User: An arginine in one of the target's helices hydrogen-bonds to the backbone of the starting minibinder. The target is CoB--CoM heterodisulfide reductase iron-sulfur subunit C from Candidatus Thorarchaeota, possibly just one domain of it.

Target: MEQTDKKGYRGDFPVHDEDVKAKFKYEVADMVGGEGLLRCLKCGACSGGCPVGSVIDYRPRKVLGNVLLGLKDEVLSSDQIWLCAACFTCEERCVQQVNFTDVVTVLRNMASREGNAAPGYVKMAEMVMKNGRVSTRTGLVDKMREQLGLPPLQDPAVDQLVGIMQAAGLTDVIDANKKKEVESE

Starting binder: GLKLKVSKEDAQEMIDELLDADSEEEELKVIAKFFRKNPITKNEFDQIMDNAGDDDPFGNALWMLLVGVGDEDKEEYYNRAKKELDKYFNQ

Here is the predicted structure of the unmutated complex.
């Protein structure tokens, strides 16, 4: 009997037909920003220039490879798609114009719709819904602005912001990620 | 380059079967069959996916196979994969 290890690739590749979603690459390529995915030639210029990859083990090429391989569930549940700093260095280095930063944005959107958004992004979205800002406005901030001679911060139109977020479907995405987080406790 | 314990004969059979396959589902089953007979470790797979360009003919071949699955121009991709596999087995 094979080892029950579900880490994959030990003796089986692909592990099972159900682990590979062959149409995943087309789902990504059909989205705005994903159009260049299939032009990738595996040259690694994106990984070689990635500033995040200079600090931690992060390879844009590996993310692309997993998409092309059809490992949809692994990609969309992975922390790896949330490591991109959106600096666009990879796009300037890529002669095939894959546009990796745009591809990872598509992947993040897809992951978020499945309840796999990174918790920090969910929290930031909730802060916007509550306060109209990504951070809490405090009395200290108000004091520092006055001391620096800066105008006071304007009160954001929170109701209008929430209305836009609802119309765009973003509140549904936030709710789905909050429910999944509670269920996985 | 990365040295894998994979059969040249099985790889040639895989390419022939891929060229004859009727659907992307069949193509994936052919690739899965090859790796079932010629298993690689997770570490070997990760190295293949991390390797750059010209130094990894097997990785280049795998890339061509994955891009070719279900593609209208699959014959071009699979023939390019064959060339890379020939390079791999001749080094």
């Amino acid at each position: 009997m094979e080892q029950t290890d579900k880490k994959g690739y030990r003796g089986d590749f692909p592990v099972h037909d159900e682990d590979v979603k062959a149409k995943f690459k087309y789902e990504v390529a059909d989205m705005v920003g994903g159009e260049g995915l299939l032009r990738c030639l595996k040259c690694g210029a994106c990984s070689g220039g990635c500033p995040v990859g200079s600090v931690i083990d992060y390879r844009p090429r590996k993310v692309l490879g997993n998409v092309l391989l059809g490992l949809k569930d692994e990609v969309l549940s992975s922390d790896q798609i949330w490591l991109c700093a959106a600096c666009f260095t990879c796009e300037e280095r890529c002669v095939q114009q894959v546009n990796f930063t745009d591809v990872v944005t598509v992947l993040r959107n897809m992951a978020s719709r499945e309840g796999n958004a990174a918790p920090g992004y969910v929290k930031m979205a909730e802060m916007v819904m509550k306060n109209g800002r990504v951070s809490t406005r405090t009395g200290l901030v108000d004091k520092m602005r006055e001391q620096l001679g800066l105008p006071p911060l304007q009160d954001p139109a929170v109701d209008q912001l929430v209305g836009i977020m609802q119309a765009a479907g973003l509140t549904d995405v936030i709710d789905a990620n909050k429910k999944k987080e509670v269920e996985s406790e | 380059g990365l040295k894998l314990k994979v059969s040249k004969e099985d790889a040639q059979e895989m390419i022939d079967e891929l060229l004859d396959a009727d659907s992307e589902e069949e193509e994936l089953k052919v690739i899965a069959k090859f790796f079932r007979k010629n298993p690689i470790t997770k570490n070997e797979f990760d190295q293949i996916m991390d390797n750059a360009g010209d130094d990894d003919p097997f990785g280049n071949a795998l890339w061509m196979l994955l891009v070719g699955v279900g593609d209208e121009d699959k014959e071009e991709y699979y023939n390019r994969a064959k060339k890379e596999l020939d390079k791999y087995f001749n080094q």

What surrounds that arginine?

Expert: It is the target's Arg61, and its helix continues through Lys62, Gly65, Leu68 and Leu69. The binder also reaches the target's Phe13, Val20 and Ala22. All structures and binding effects here come from modelling, and none has been checked by experiment.

User: What happens if the binder takes Phe35→Met, Arg36→Lys and Gly70→Leu?

Expert: Together they are predicted to be damaging, so the start stays. In it, Phe35 rests on the target's Phe13, Arg36 has no steady partner, and loop residue Gly70 grazes the target's Tyr26. The new design has no reliable pose, and no single change can be blamed.

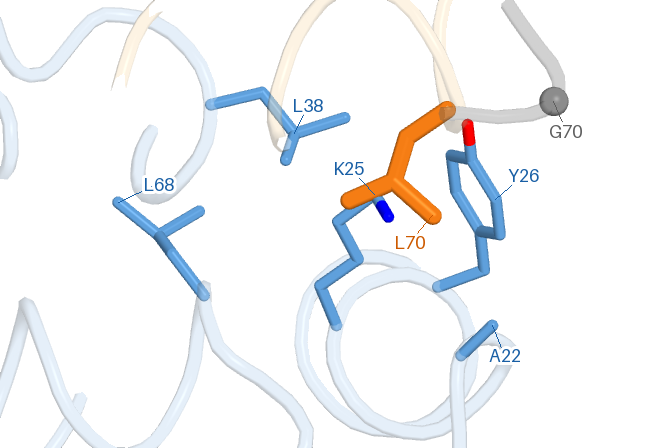
Gly70→Leu overlaid on the earlier pose near the target's Lys25 and Tyr26, with the old residue gray, the new orange and the target blue. Throughout, dashed lines are the polar contacts of just the one model drawn; the text counts only contacts that most of the models share.

User: And Met49→Trp, in the binder's helix 3?

Expert: This is predicted to be damaging against the start. Met49 lies over the target's Gly65 while its backbone bonds to Arg61. With tryptophan the placement becomes uncertain, perhaps because a rigid double ring cannot settle where a flexible chain does.

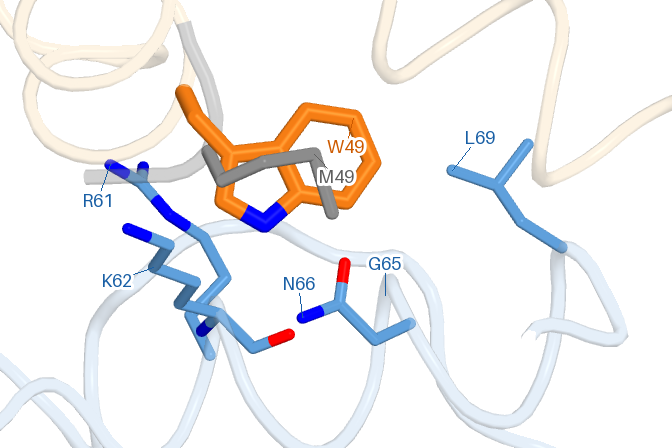
Met49→Trp near the target's Arg61, Lys62 and Gly65.

User: How about Phe35→Glu, Phe45→Tyr and Leu66→Phe?

Expert: The combination is predicted to be damaging and is dropped. The original residues all meet the target's Phe13 or Leu69. Adding charge, a hydroxyl and bulk could each disturb that greasy patch, but no dependable pose emerges to tell them apart.

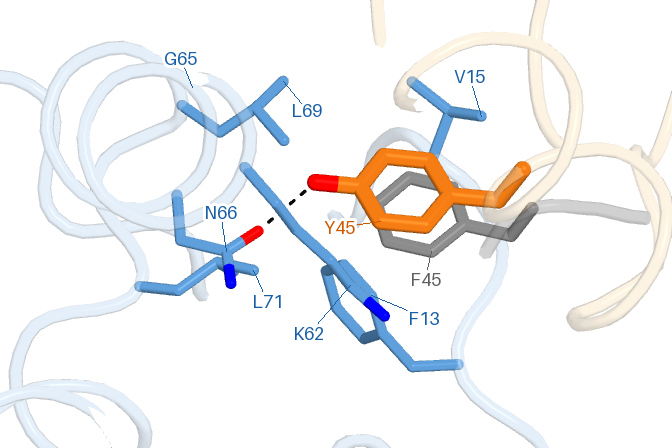
Phe45→Tyr near the target's Phe13, Gly65 and Leu69.

User: What about Ala32→Leu, in helix 2?

Expert: It is predicted to be strongly advantageous, giving the best design so far. Alanine hardly reaches the target's Asp17, whereas leucine packs against both Asp17 and Val20, probably filling spare room with nonpolar surface. The binder's Glu25 also gains a salt bridge to the target's Lys23.

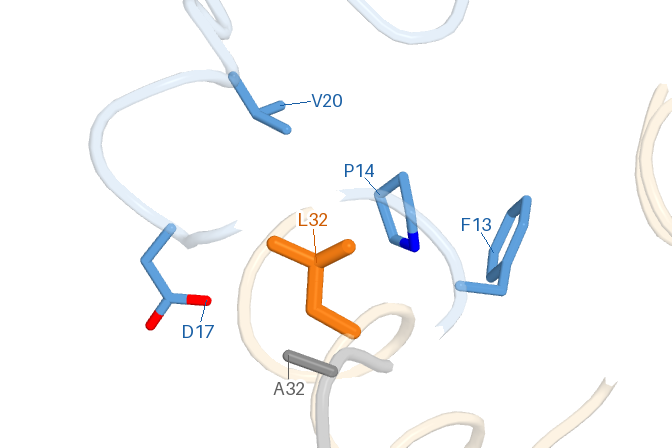
Ala32→Leu beside the target's Asp17 and Val20.

User: And Ile48→Asn on top of that?

Expert: This is predicted to be advantageous and is carried forward. Either residue bonds to the target's Lys42 through its backbone. Elsewhere, the binder's Asp50 gains packing on the target's Lys62 while Asp46 loses its salt bridge there, so the contacts offer no clear explanation.

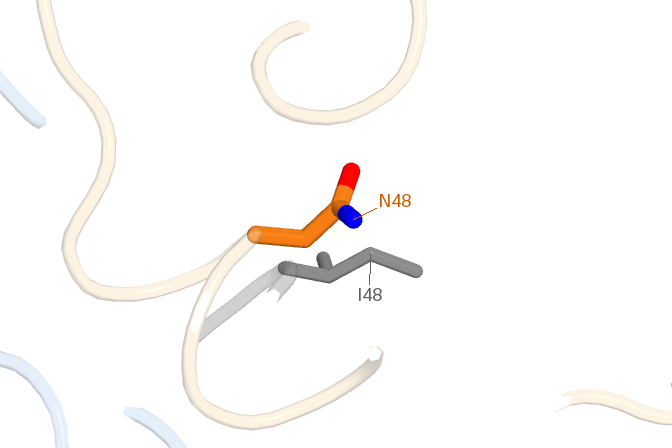
Ile48→Asn, with no target residue close enough to be drawn.

User: What does Arg36→Lys do alone?

Expert: It is predicted to be severely damaging and is not kept. In the best design so far, Arg36 now packs against the target's Pro14 and forms a salt bridge with Asp17. Lysine keeps the charge but gives no trustworthy pose, suggesting that arginine's reach or broad, flat tip matters.

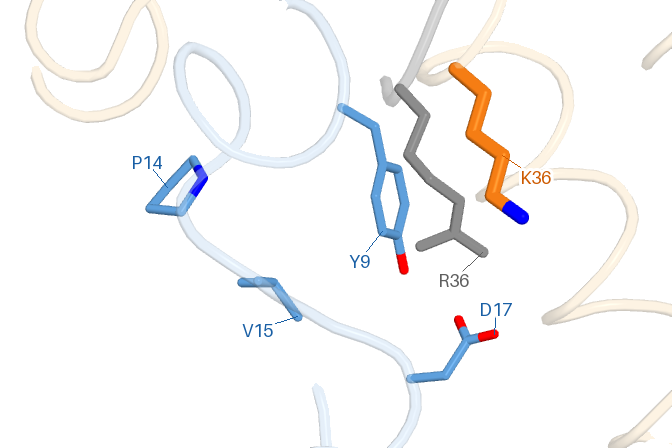
Arg36→Lys near the target's Pro14 and Asp17.

User: Suppose the design takes Glu24→Asp, Glu44→Ile and Asn48→Ile.

Expert: The set is predicted to be advantageous and becomes the best design so far. Asp24 retains glutamate's contact with the target's Ala22 and salt bridge to Lys23. Ile44 brushes the target's Asp12, where glutamate had no steady contact, and the restored Ile48 only skims the target's Lys42. The binder's Thr41 gains a hydrogen bond to Asp12, and Phe35 trades the target's Phe13 for Leu69. No one change can take the credit.

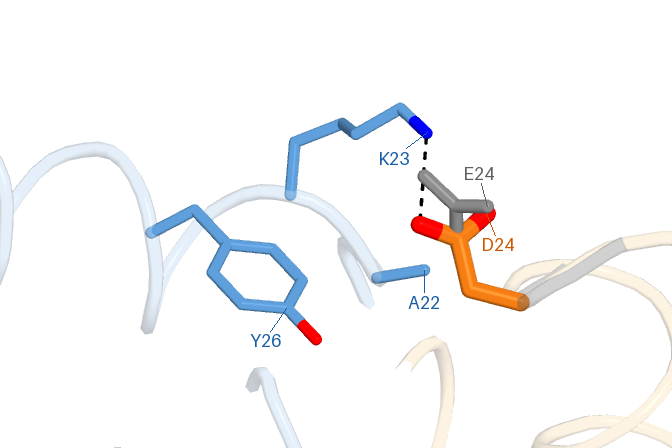
Glu24→Asp beside the target's Ala22 and Lys23.

User: What of Asn43→Leu, Asp50→Lys and Gly53→Arg?

Expert: These are predicted to be very damaging and are discarded. Asn43 contacts the target's Asp12, Gly53 sits at the edge of its Lys42 and Cys43, and Asp50 forms salt bridges with its Arg59 and Arg61. No convincing pose remains. Repulsion from this basic patch is plausible, though not isolated.

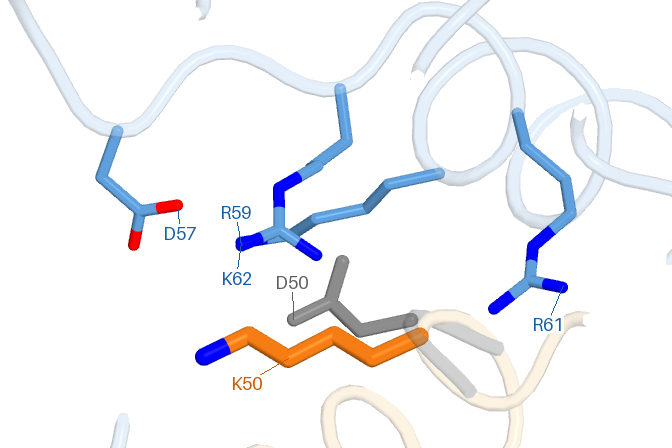
Asp50→Lys near the target's Arg59, Arg61 and Lys62.

User: And Asp50→Pro by itself?

Expert: That is predicted to be highly damaging, so aspartate stays. Proline makes only glancing contact with the target's Cys43 and Arg61, losing the salt bridges and the backbone bond to Arg61. The binder's Asp46 picks up Arg59, but Thr41 loses the target's Asp12 and Phe13. The missing charge probably matters, and proline may also strain the helix.

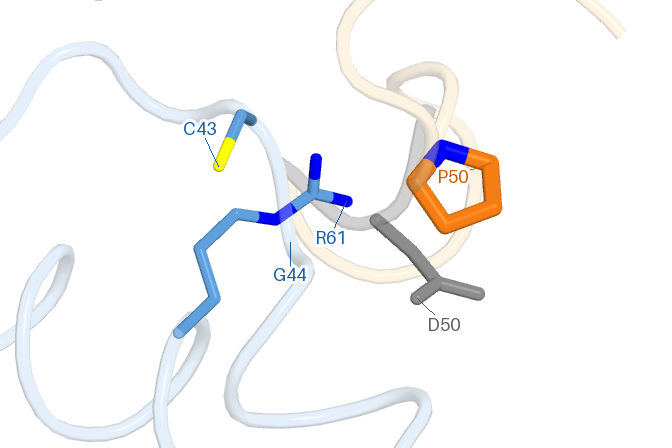
Asp50→Pro near the target's Cys43 and Arg61, with the old binder overlaid on the new pose.

User: How do Glu25→Gln, Phe45→Ser and Asn60→Glu fare?

Expert: They are predicted to be heavily damaging and are left out. Gln25 and Ser45 form new hydrogen bonds to the target's Asp17 and Asn66, and Glu60 pairs with its Lys42. But the pose shifts, Phe45's packing on Gly65 and Leu69 disappears, and the binder's Leu28, Leu32 and Phe35 lose nonpolar contacts. The polar gains apparently cannot compensate.

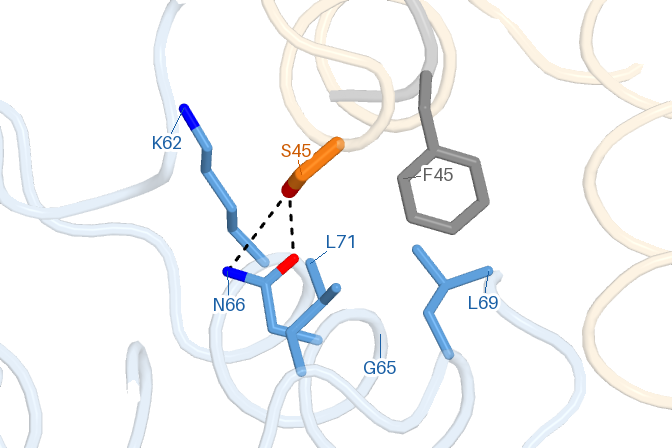
Phe45→Ser near the target's Gly65, Asn66 and Leu69.

User: What about Ile44→Phe, Met49→Arg and Asn51→Lys?

Expert: This design is predicted to be very damaging, and the best design so far stands. Ile44 scarcely meets the target, but Met49 covers its Gly65, and the backbone of Asn51 bonds to its Lys42 and Arg61. The new positive charges may be repelled there, though without a credible pose that remains an inference.

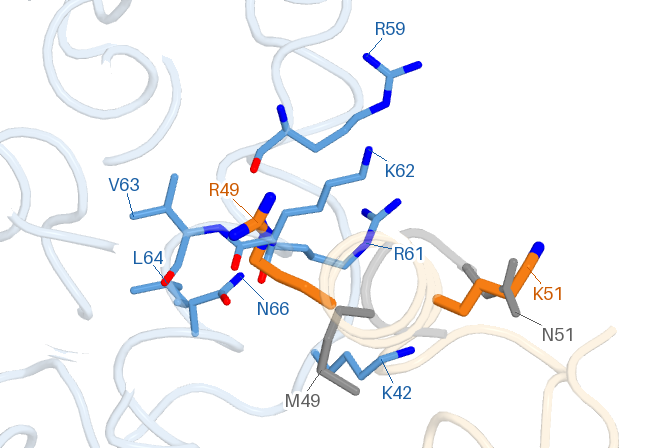
Met49→Arg and Asn51→Lys overlaid on the earlier pose near the target's Lys42, Arg59 and Arg61.

User: And Asp46→Arg?

Expert: It is predicted to be severely damaging and is set aside. Asp46 hydrogen-bonds to the target's Asn66, close to Lys62. Arginine leaves the binder without a clear placement, perhaps because it is too long and shares that lysine's charge.

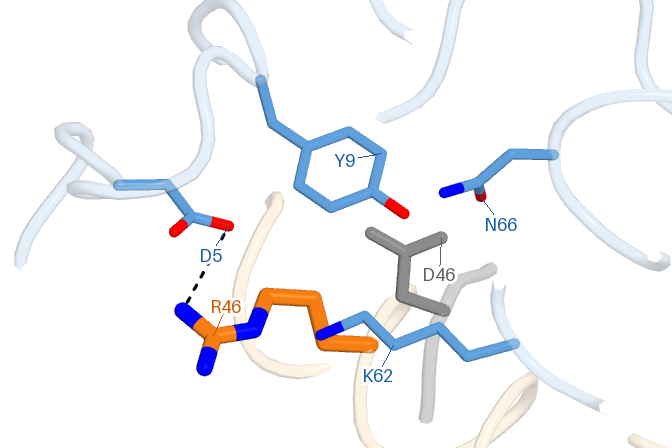
Asp46→Arg near the target's Lys62 and Asn66.

User: What follows from Asp24→Glu, Val67→Ala and Glu75→Asp?

Expert: The trio is predicted to be strongly damaging and is not adopted. Glu24 touches the target's Lys23 without the salt bridge, although it formed one in an earlier design. Ala67 keeps its backbone bond to the target's Lys25 but loses valine's packing on Leu68. Position 75 has no steady contact either way. The lost packing may contribute, but binder contacts with the target's Asp12, Phe13 and Leu69 also go.

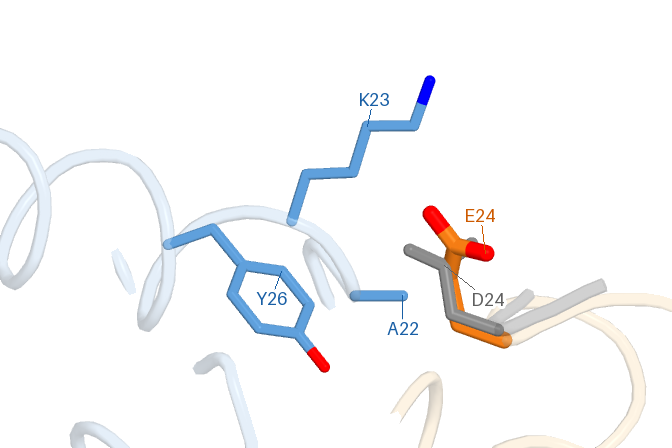
Asp24→Glu beside the target's Ala22 and Lys23.

User: And Asp24→Tyr?

Expert: This too is predicted to be very damaging, so Asp24 remains. No reliable pose is found with tyrosine, which lacks the charge to pair with the target's Lys23 and may crowd Ala22.

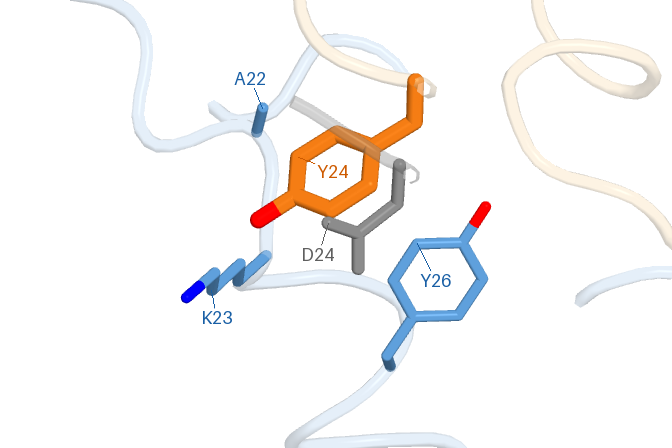
Asp24→Tyr near the target's Ala22, Lys23 and Tyr26.

User: How about Leu32→Val, Phe45→Asn and Asp46→Leu?

Expert: Together they are predicted to be highly damaging and are dropped. Valine shortens the side chain touching the target's Val15, Asp17 and Val20, asparagine puts a polar group by Leu69, and leucine cannot replace aspartate's bond to Asn66. The pose is too uncertain to apportion the loss.

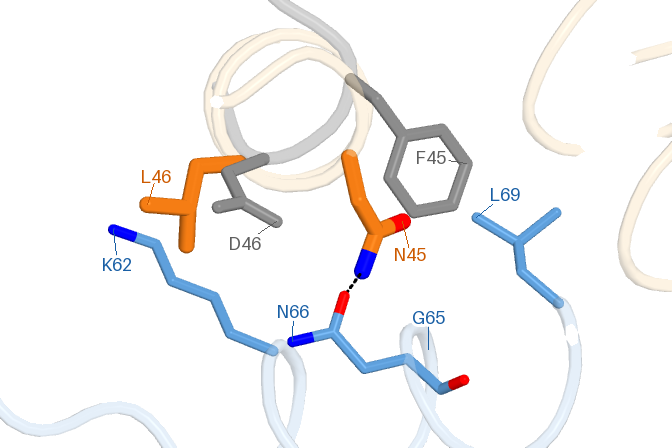
Phe45→Asn and Asp46→Leu near the target's Gly65, Asn66 and Leu69.

User: What does Phe45→Ala do?

Expert: It is predicted to be severely damaging and is not kept. Removing the ring that covers the target's Gly65 and Leu69 leaves no dependable pose. As the only change, it suggests that this packing helps seat the binder.

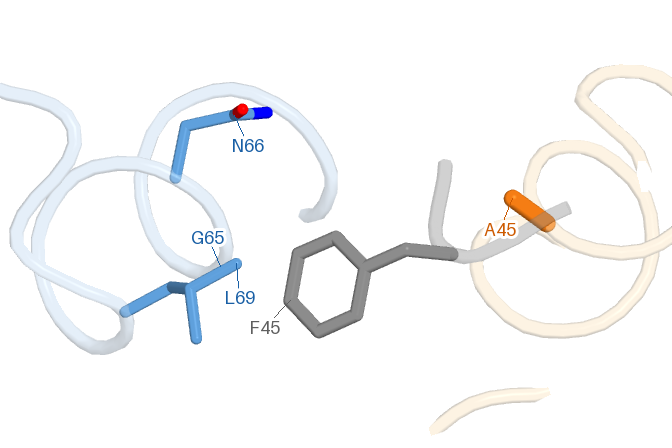
Phe45→Ala overlaid on the earlier pose near the target's Gly65 and Leu69.

User: Which design is best overall, and what does this target want?

Expert: The best carries Glu24→Asp, Ala32→Leu and Glu44→Ile, with position 48 back at isoleucine. It is predicted to be strongly advantageous over the start, with a confidently modelled interface.

Final binder: GLKLKVSKEDAQEMIDELLDADSDEEELKVILKFFRKNPITKNIFDQIMDNAGDDDPFGNALWMLLVGVGDEDKEEYYNRAKKELDKYFNQ

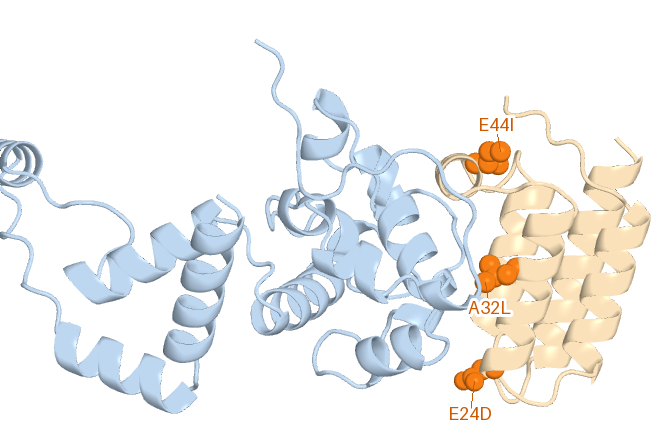
The whole final complex, with the target pale blue, the binder pale orange and side chains that differ from the start as orange spheres.

The predictions favor a nonpolar center: leucine at binder position 32 against the target's Val15 and Val20, and Phe45 and Met49 over its Gly65. The binder's Trp63, never varied, and Val67 pack against the target's Leu68.

Around that center, they favor matched polar partners: binder Asp24 for target Lys23, Arg36 for Asp17, Asp46 for Asn66, and Asp50 for Arg59 and Arg61. They disfavor shrinking Phe45, putting tryptophan at 49, tyrosine at 24 or proline at 50, swapping Arg36 for lysine, and bringing positive charge toward the target's basic patch around Arg61.